A nanobody against a YCII-related domain protein, change by change

An isoleucine at the start of a helix marked this site, offering the binder both a hydrophobic side chain and a backbone available for hydrogen bonds. It belonged to the target, a YCII-related domain-containing protein from Gryllotalpicola, and the binder was a nanobody of 123 residues. All structures and outcomes described here were computed, and none was measured in an experiment.

Target sequence: MSERDERRPFLFLWTSDAGGEPEQPGDPGIHEWLAEGDATGAWQLGDPVAGATEARSVVRRGAEVVVTDGPFPEFKEWFYGFDVVLARNIDEAVDYASKHPLARHGRAYVLPTVALEG

Starting nanobody: QVQLVESGGGLVQAGGSLRLSCAASGRGVKLLPMGWFRQAPGKERESVAAISLIFGSTHYADSVKGRFTISRDNSKNTVYLQMNSLKPEDTAVYYCAASDKLSLTIEEYFVYWGQGTQVTVSS

This is the structural model for those sequences.
């Protein structure tokens, strides 16, 4: 199989970061980032998410379901959004993530997916 | 190829109201900060208002705060500018614009522009 055919999904989680830096004039833009992902077939889907005050935490404890409104102080960072990206390996995925404006302003967590036996 | 189409301009008496619309289309357009700029004859173009879906935030020029409201309908990829208590000095061509960056306040980052719609406020 070709190396392109061996690509697997990575989840990008974009967050705020206290050490985030202002945009630089020469940084790639969001539309340029998506155009690269489209041209290579790497970008699959993604969206921004709502802020922490609109979020809910859900747990089951004993016989009860406990639902808690955000914000959640245990998170130092909060989510801006997500993308699902095909890449051959984590280094390729990281390279692509590094070009997004949120990589400077905030932070990307690049998570390999795990194939489940079915 | 982001495209922006303004509508809703026209002639209105001072003290009146007008609502501008900007229909946005193109790949990824919902991720882009969007805003309204205006240019009166003989003046430099100036920012009026901007909105970010990613940050859930807005920005307004001091001259329009309390009178203008920017909003966004994500289901239609449409941004609105509700203009109330209009004054003759609000007369200008109003442009919808979208940024390829994150800032709402750096005009140079707004790289996609509509053709503009005329707003005229008579005294």
């Amino acid at each position: 199989m070709s190396e392109r055919d061996e690509r697997r999904p990575f989840l990008f989680l974009w967050t705020s970061d206290a050490g985030g830096e202002p945009e630089q004039p020469g940084d790639p833009g969001i539309h340029e980032w998506l155009a690269e992902g489209d041209a290579t077939g790497a970008w699959q889907l993604g969206d921004p998410v709502a802020g922490a005050t609109e979020a809910r935490s859900v747990v089951r404890r004993g016989a009860e379901v406990v639902v808690t409104d955000g914000p959640f102080p245990e998170f130092k960072e909060w989510f801006y959004g997500f993308d699902v990206v095909l890449a051959r390996n984590i280094d390729e995925a990281v390279d692509y993530a590094s070009k997004h404006p949120l990589a400077r302003h905030g932070r990307a967590y690049v998570l390999p997916t795990v194939a489940l036996e079915g | 190829q982001v495209q922006l189409v303004e509508s809703g301009g026209g002639l209105v008496q001072a003290g009146g109201s007008l609502r501008l619309s900007c229909a946005a289309s193109g790949r990824g357009v919902k991720l882009l900060p969007m805003g309204w700029f205006r240019q009166a004859p003989g003046k430099e173009r100036e920012s009026v208002a901007a909105i970010s879906l990613i940050f859930g935030s807005t920005h307004y020029a001091d001259s329009v705060k309390g009178r203008f409201t920017i909003s966004r309908d994500n289901s239609k990829n449409t941004v609105y500018l509700q203009m109330n208590s209009l004054k003759p000095e609000d007369t200008a061509v109003y442009y919808c614009a979208a940024s390829d960056k994150l800032s709402l306040t750096i005009e140079e980052y707004f790289v996609y522009w509509g053709q503009g719609t005329q707003v005229t406020v008579s005294s």

Residues are numbered sequentially along each chain, without an antibody numbering scheme. That isoleucine, target Ile30, met two of the nanobody's three binding loops, CDR1 and CDR3, while CDR2 lay against target Pro48 and Tyr80. Each variant was made from the best design so far, called the template, and compared with it.

Variant 1. Binder Leu53 in CDR2 was changed to Ile, and Lys101 in CDR3 to Phe. The leucine had rested on target Pro48, while the lysine had touched target Glu23 and hydrogen-bonded to the backbone of Asp27. Carrying both changes, the nanobody was predicted to bind more weakly than the template. No reliable pose emerged. Phenylalanine cannot donate a side-chain hydrogen bond, which may have mattered, but the two changes were not separated.

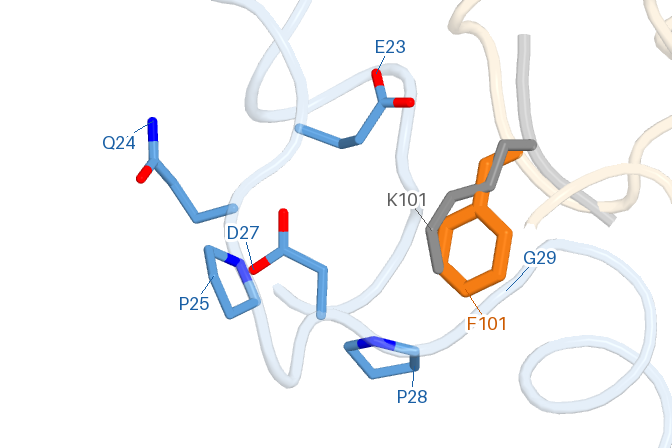
Binder Lys101 to Phe near target Glu23, Pro25 and Asp27, with the old side chain gray, the new one orange and the target residues blue. The close-ups each come from a single predicted structure, whose polar contacts are dashed; the description keeps to bonds found in a majority of the models.

Variant 2. Binder Leu32 in CDR1 became Tyr, and Leu53 became Lys. These leucines had lain against target Ile30 and Pro48, respectively. The computed outcome was a greatly destabilized complex, and the binder could not be placed with confidence. Bringing larger, more polar side chains to two hydrophobic contacts was a plausible cause.

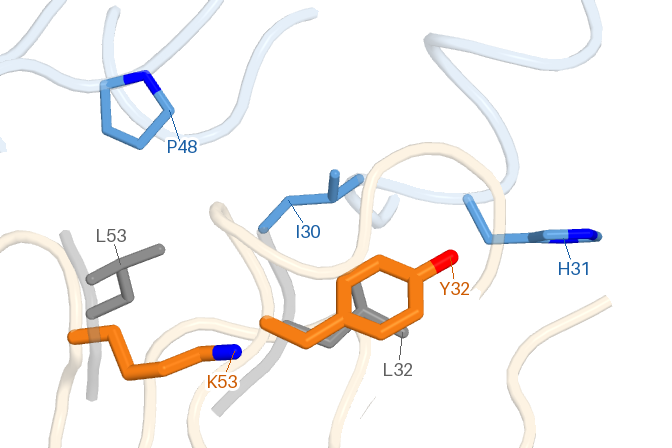
Binder Leu32 to Tyr and Leu53 to Lys, with target Ile30, His31 and Pro48.

Variant 3. Binder Asp100 in CDR3 was changed to Tyr. The aspartate had sat against target Gly29 and His31 and hydrogen-bonded to the backbone of Ile30 and His31. Introducing tyrosine was expected to lower binding sharply, and it left no dependable pose. The first turn of a helix exposes backbone NH groups that a short carboxylate caps well, so the likely explanation was that a bulky ring could not supply this cap.

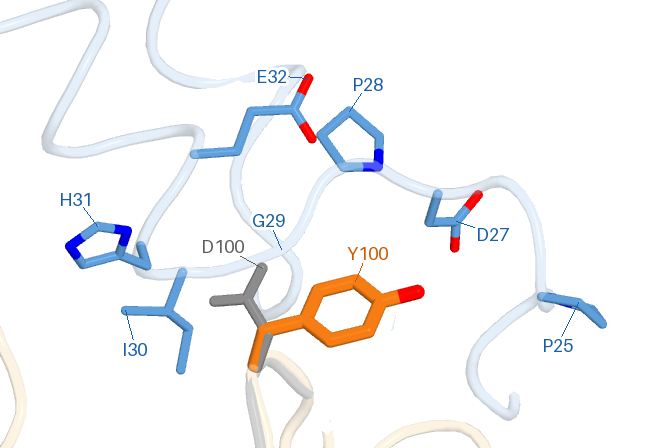
Binder Asp100 to Tyr, laid onto the template's pose beside target Gly29, Ile30 and His31.

Variant 4. Binder Tyr109 in CDR3, which had leaned on target Glu23, was changed to Arg. The model said this weakened the interface. Arginine near a glutamate might have promised a salt bridge, but the pose was too uncertain to show new contacts or explain the loss.

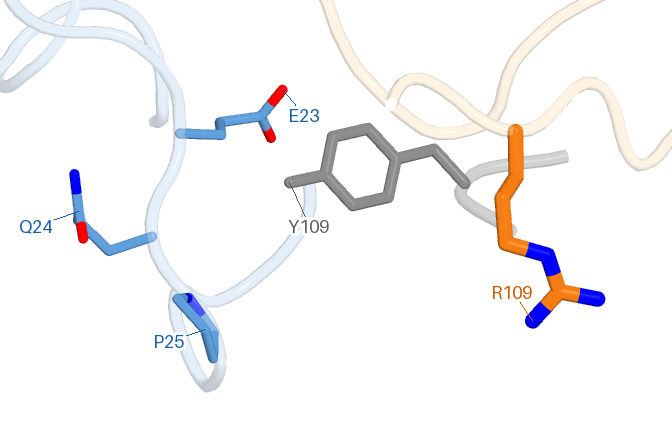
Binder Tyr109 to Arg, with target Glu23, Gln24 and Pro25.

Variant 5. Binder Leu32 became Phe, and Tyr112 in CDR3 became Asn. The leucine had touched target Ile30, and the tyrosine had both pressed against and hydrogen-bonded to target His31. Taken as a pair, the changes appeared to disfavor binding in the model. The new contacts could not be trusted. Asparagine may have been too short to reach the histidine, or phenylalanine too large for its place.

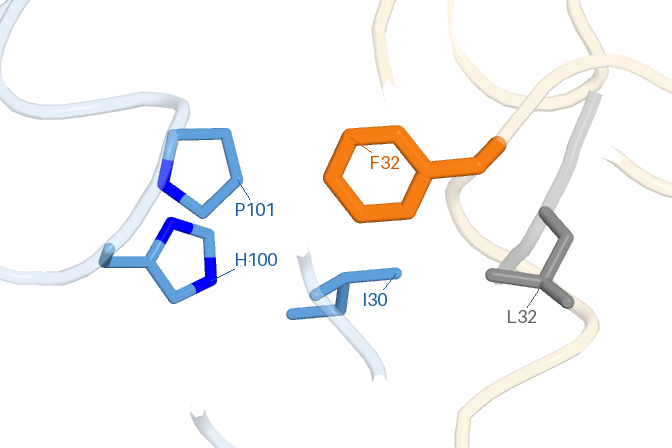
Binder Leu32 to Phe, with target Ile30, His100 and Pro101.

Variant 6. Binder Arg27 in CDR1 was changed to His. The arginine had formed a salt bridge with target Asp38 and rested on Trp43. From what the model said, the change likely had little effect on binding, and the starting design remained the template. Histidine hydrogen-bonded to target Asp38 and touched Leu34 and Trp43, suggesting that the salt bridge was replaceable.

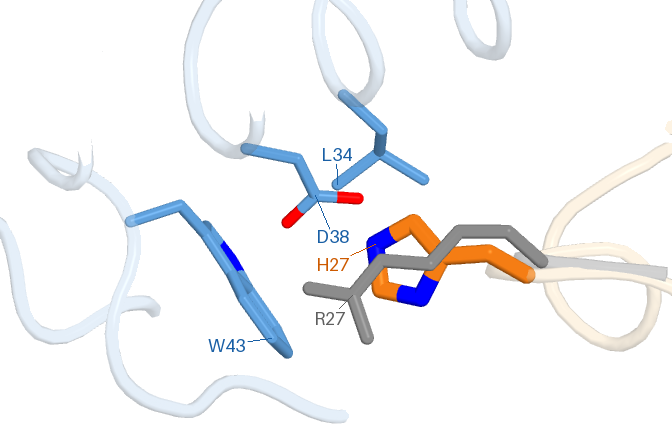
Binder Arg27 to His, with target Leu34, Asp38 and Trp43.

Variant 7. Binder Ile54 in CDR2 became Ala, and Asp100 became Gly. The isoleucine had contacted target Tyr80, and the aspartate had capped the target helix. With both side chains cut back, the nanobody was predicted to be a weaker binder than the template. No pose was convincing, and the cost could have come from lost hydrophobic contact, a lost cap or a more flexible CDR3.

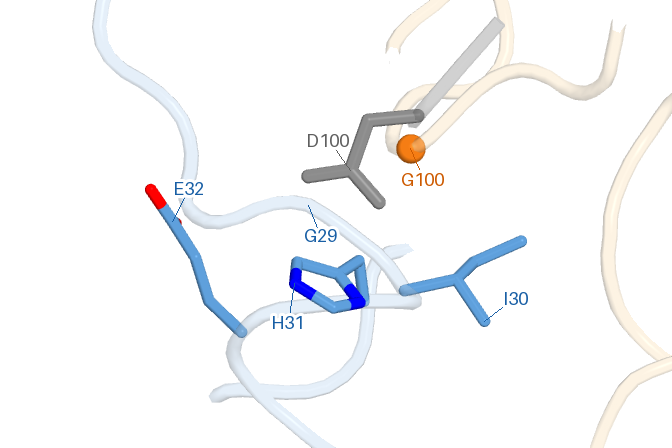
Binder Asp100 to Gly, with target Gly29, Ile30, His31 and Glu32.

Variant 8. Binder Leu31 in CDR1, which had touched target Ile30 and Pro48, was changed to Trp. The computed outcome was a much more stable complex, and this variant became the template. Tryptophan kept both contacts and added target Trp14, Asp47, Gly81 and Leu102, while binder Lys30 also came against target Pro48. The broad indole ring probably filled space between the target's helices and strands that leucine had left open.

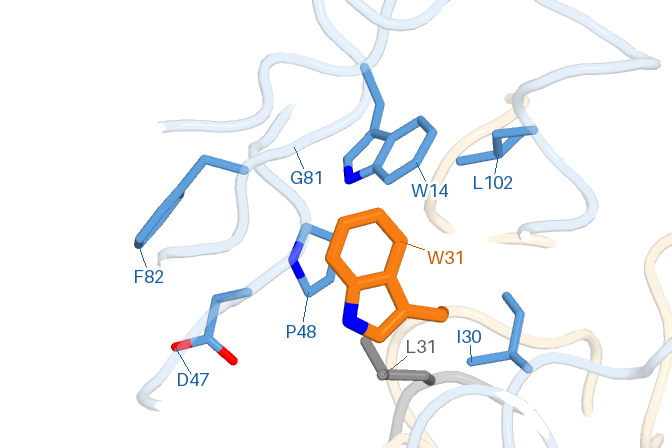
Binder Leu31 to Trp, with target Trp14, Ile30, Asp47, Pro48, Gly81 and Leu102.

Variant 9. Binder Arg27 was changed to Asn. In this template the arginine had paired with target Asp38, touched Trp43 and made a backbone hydrogen bond to His31. Introducing asparagine was expected to leave binding about the same, and the change was not kept. Asparagine hydrogen-bonded to target Asp38 and stayed against Trp43, again implying that this position did not need a positive charge.

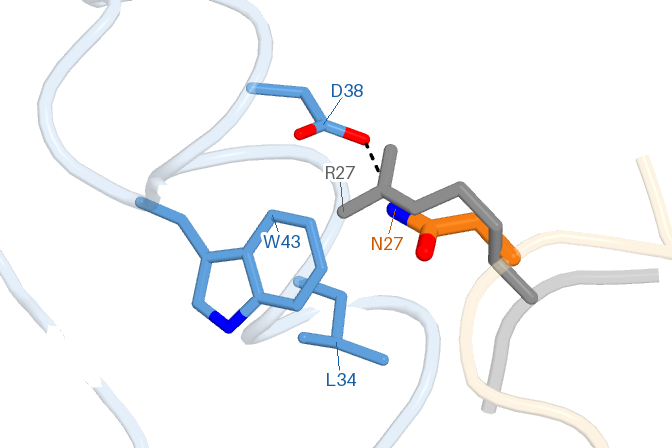
Binder Arg27 to Asn, with target Leu34, Asp38 and Trp43.

Variant 10. Binder Gly28 in CDR1 became Ser, and Trp31 went back to Leu. The glycine had only grazed target His31 and Leu34, whereas the tryptophan had spanned from target Ile30 to Trp14 and Gly81. The model said the pair greatly weakened the interface. Serine just brushed target Leu34, leucine reached only Ile30 and Pro48, and binder Tyr109 lost target Glu23. Given variant 8, the missing indole was the likelier cause, although serine may have contributed.

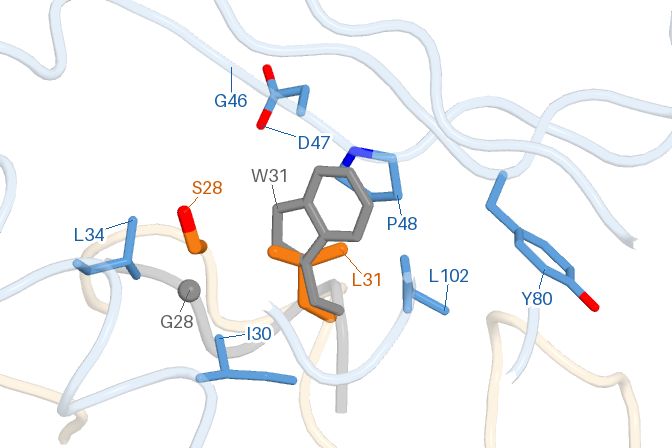
Binder Trp31 to Leu and Gly28 to Ser, with target Ile30, Leu34, Asp47 and Pro48.

Variant 11. In the binder's CDR1, Arg27 became Leu and Lys30 became Arg. The old residues had formed salt bridges with target Asp38 and Asp47 and touched Trp43 and Pro48, respectively. Taken together, the changes appeared to favor binding in the model, and both entered the template. Leucine lay against target Leu34, Asp38 and Trp43, while the new arginine kept the lysine's partners. Binder Trp31 gained target Tyr80, and binder Asp100 gained hydrogen bonds to the target backbone at Ile30 and Glu32. Either leucine's hydrophobic fit or arginine's broader charged group could have been responsible.

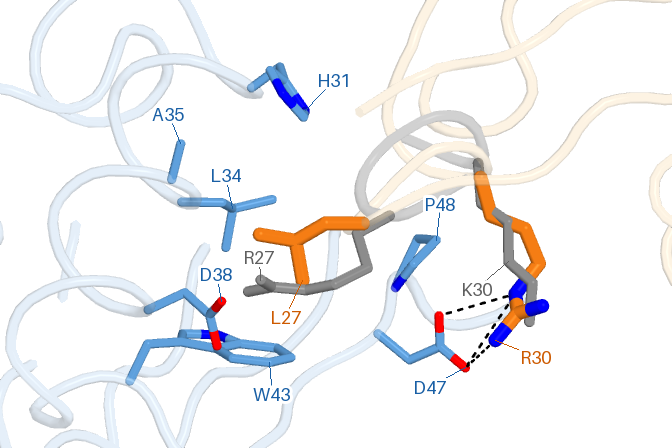
Binder Arg27 to Leu and Lys30 to Arg, with target Leu34, Asp38, Trp43, Asp47 and Pro48.

Variant 12. Binder Leu32 became Gly, and Asp100 became His. The leucine had rested on target Ile30. The aspartate had hydrogen-bonded to the target backbone from Ile30 to Glu32, though close to that glutamate's like charge. From what the model said, the pair likely diminished binding greatly. Glycine scarcely reached target Ile30. Histidine kept the backbone-to-backbone bond with target Ile30 and hydrogen-bonded to Glu32, but the side-chain cap was gone. Any relief of charge repulsion was apparently outweighed by losing the cap, the leucine contact or both.

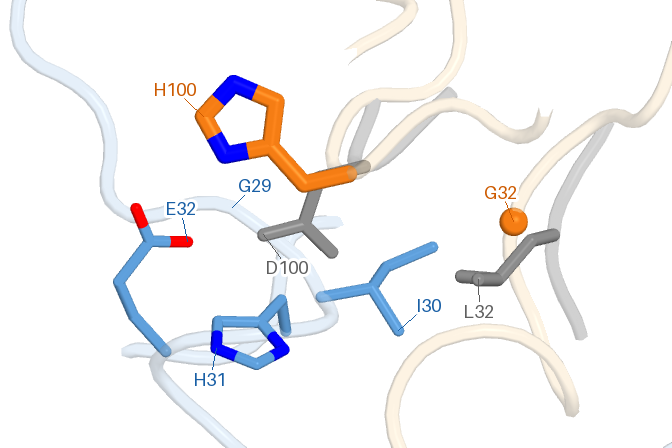
Binder Asp100 to His and Leu32 to Gly, with target Gly29, Ile30, His31 and Glu32.

Variant 13. Binder Trp31 alone was changed to Leu. Here the tryptophan had touched target Ile30, Asp47, Pro48, Tyr80, Gly81 and Leu102. Introducing leucine was predicted to lower binding steeply. Of those partners only Ile30 and Pro48 remained, and binder Leu27 and Arg30 lost their contacts with target Trp43 and Pro48, respectively. The indole therefore seemed to supply much of the contact in this region and perhaps steadied the surrounding loop.

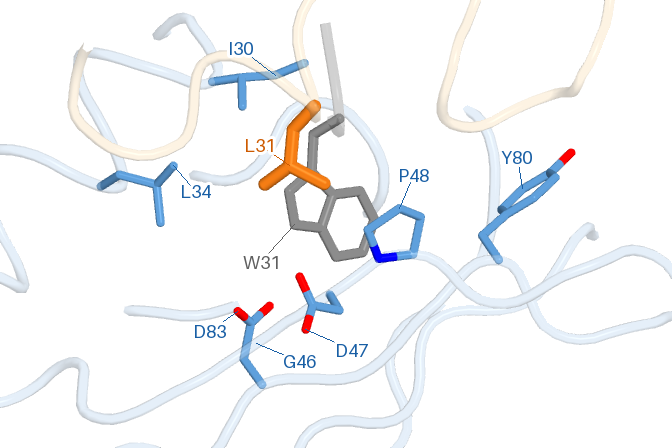
Binder Trp31 to Leu, with target Ile30, Asp47, Pro48 and Tyr80.

Variant 14. Binder Leu53 became Asn, and Lys101 became Arg. By now the leucine had only skimmed target Pro48, while the lysine had hydrogen-bonded to the backbone of target Pro25 and Asp27. Carrying both changes, the nanobody was predicted to bind more strongly, and it became the template. Asparagine settled against target Pro48, and arginine added a bond to the backbone of Pro28. Binder Trp31 gained target Gly46 but lost Tyr80 and Leu102. Arginine can donate to several carbonyls at once, which plausibly suited this target loop, although asparagine's share could not be separated.

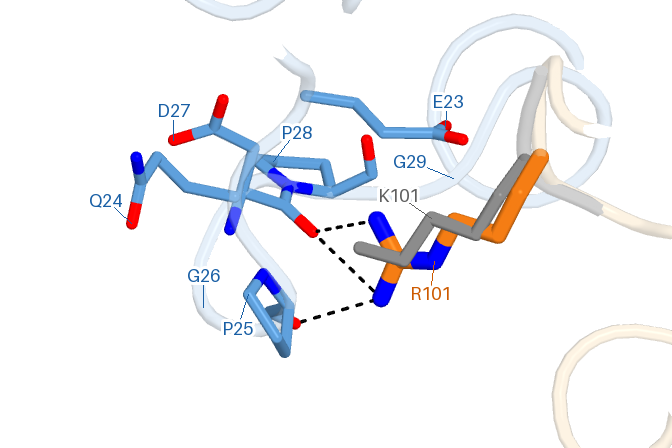
Binder Lys101 to Arg, with target Pro25, Asp27 and Pro28.

Variant 15. Binder Asn53 became Ala, and Arg101 became Ser. They had contacted target Pro48 and the backbone of Pro25, Asp27 and Pro28, respectively. The computed outcome was a less stable complex. Alanine made no lasting contact, serine hydrogen-bonded to target Glu23 instead, and binder Asp100 lost its backbone-to-backbone bond with target Ile30. Both new side chains were probably too short to reach the former partners.

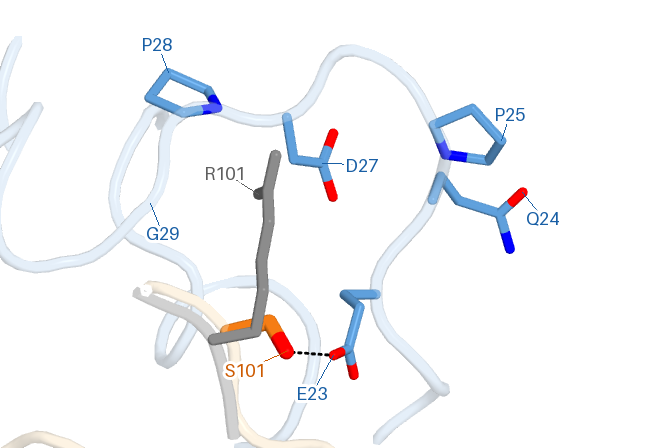
Binder Arg101 to Ser, with target Glu23, Pro25, Asp27 and Pro28.

Variant 16. In the binder's CDR3, Arg101 became Asn and Leu102 became Glu. The arginine had bonded to the target loop's backbone, and the leucine had nestled against target Glu23, Pro101, Leu102 and His105. The model said the pair weakened the interface severely. Asparagine merely touched target Glu23. Glutamate hydrogen-bonded to target His105 and the backbone of Glu23, but lost Pro101 and Leu102 and sat near Glu23's negative charge. Repulsion, lost hydrophobic contact and lost loop bonds may all have contributed.

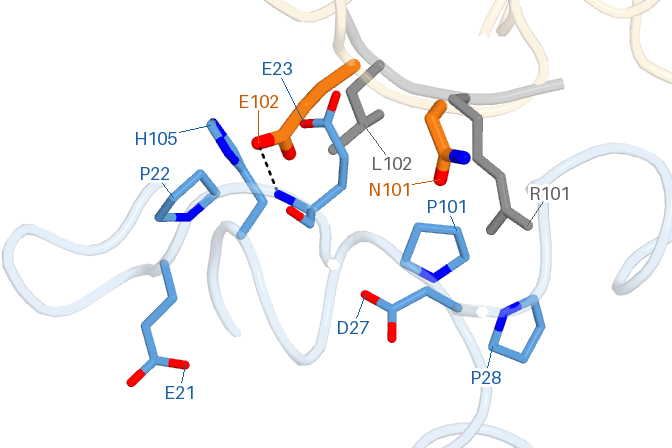
Binder Leu102 to Glu and Arg101 to Asn, with target Glu23, Asp27, Pro101 and His105.

The best design overall was variant 14, predicted to bind far better than the starting nanobody. It carried Arg27 to Leu, Lys30 to Arg, Leu31 to Trp, Leu53 to Asn and Lys101 to Arg.

Final nanobody: QVQLVESGGGLVQAGGSLRLSCAASGLGVRWLPMGWFRQAPGKERESVAAISNIFGSTHYADSVKGRFTISRDNSKNTVYLQMNSLKPEDTAVYYCAASDRLSLTIEEYFVYWGQGTQVTVSS

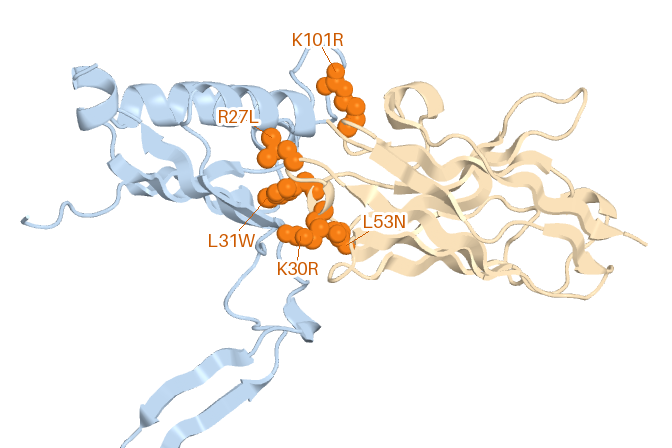
The whole final complex, with the target pale blue, the binder pale orange and the side chains that differ from the start as orange spheres.

The predictions most clearly favored two binder residues, each tested alone: a large aromatic tryptophan at position 31, reaching from target Ile30 to the strands, and an aspartate at 100, capping the target helix. Paired changes gave less direct support to a long hydrogen-bond donor such as arginine at 101, facing the target loop's backbone, and to leucines at 32 and 102 against hydrophobic surface. The favored design also had arginine at 30 opposite target Asp47 and asparagine at 53 beside target Pro48. Binder position 27 was tolerant, with every side chain tried there able to reach target Trp43.

The predictions disfavored returning binder position 31 to leucine, replacing Asp100 and exchanging Tyr109 for arginine. With the caution owed to paired changes, they also argued against shortening the binder's side chains at 54, 101 or 112, putting a ring or glycine at 32, and placing a negative charge at 102 beside target Glu23.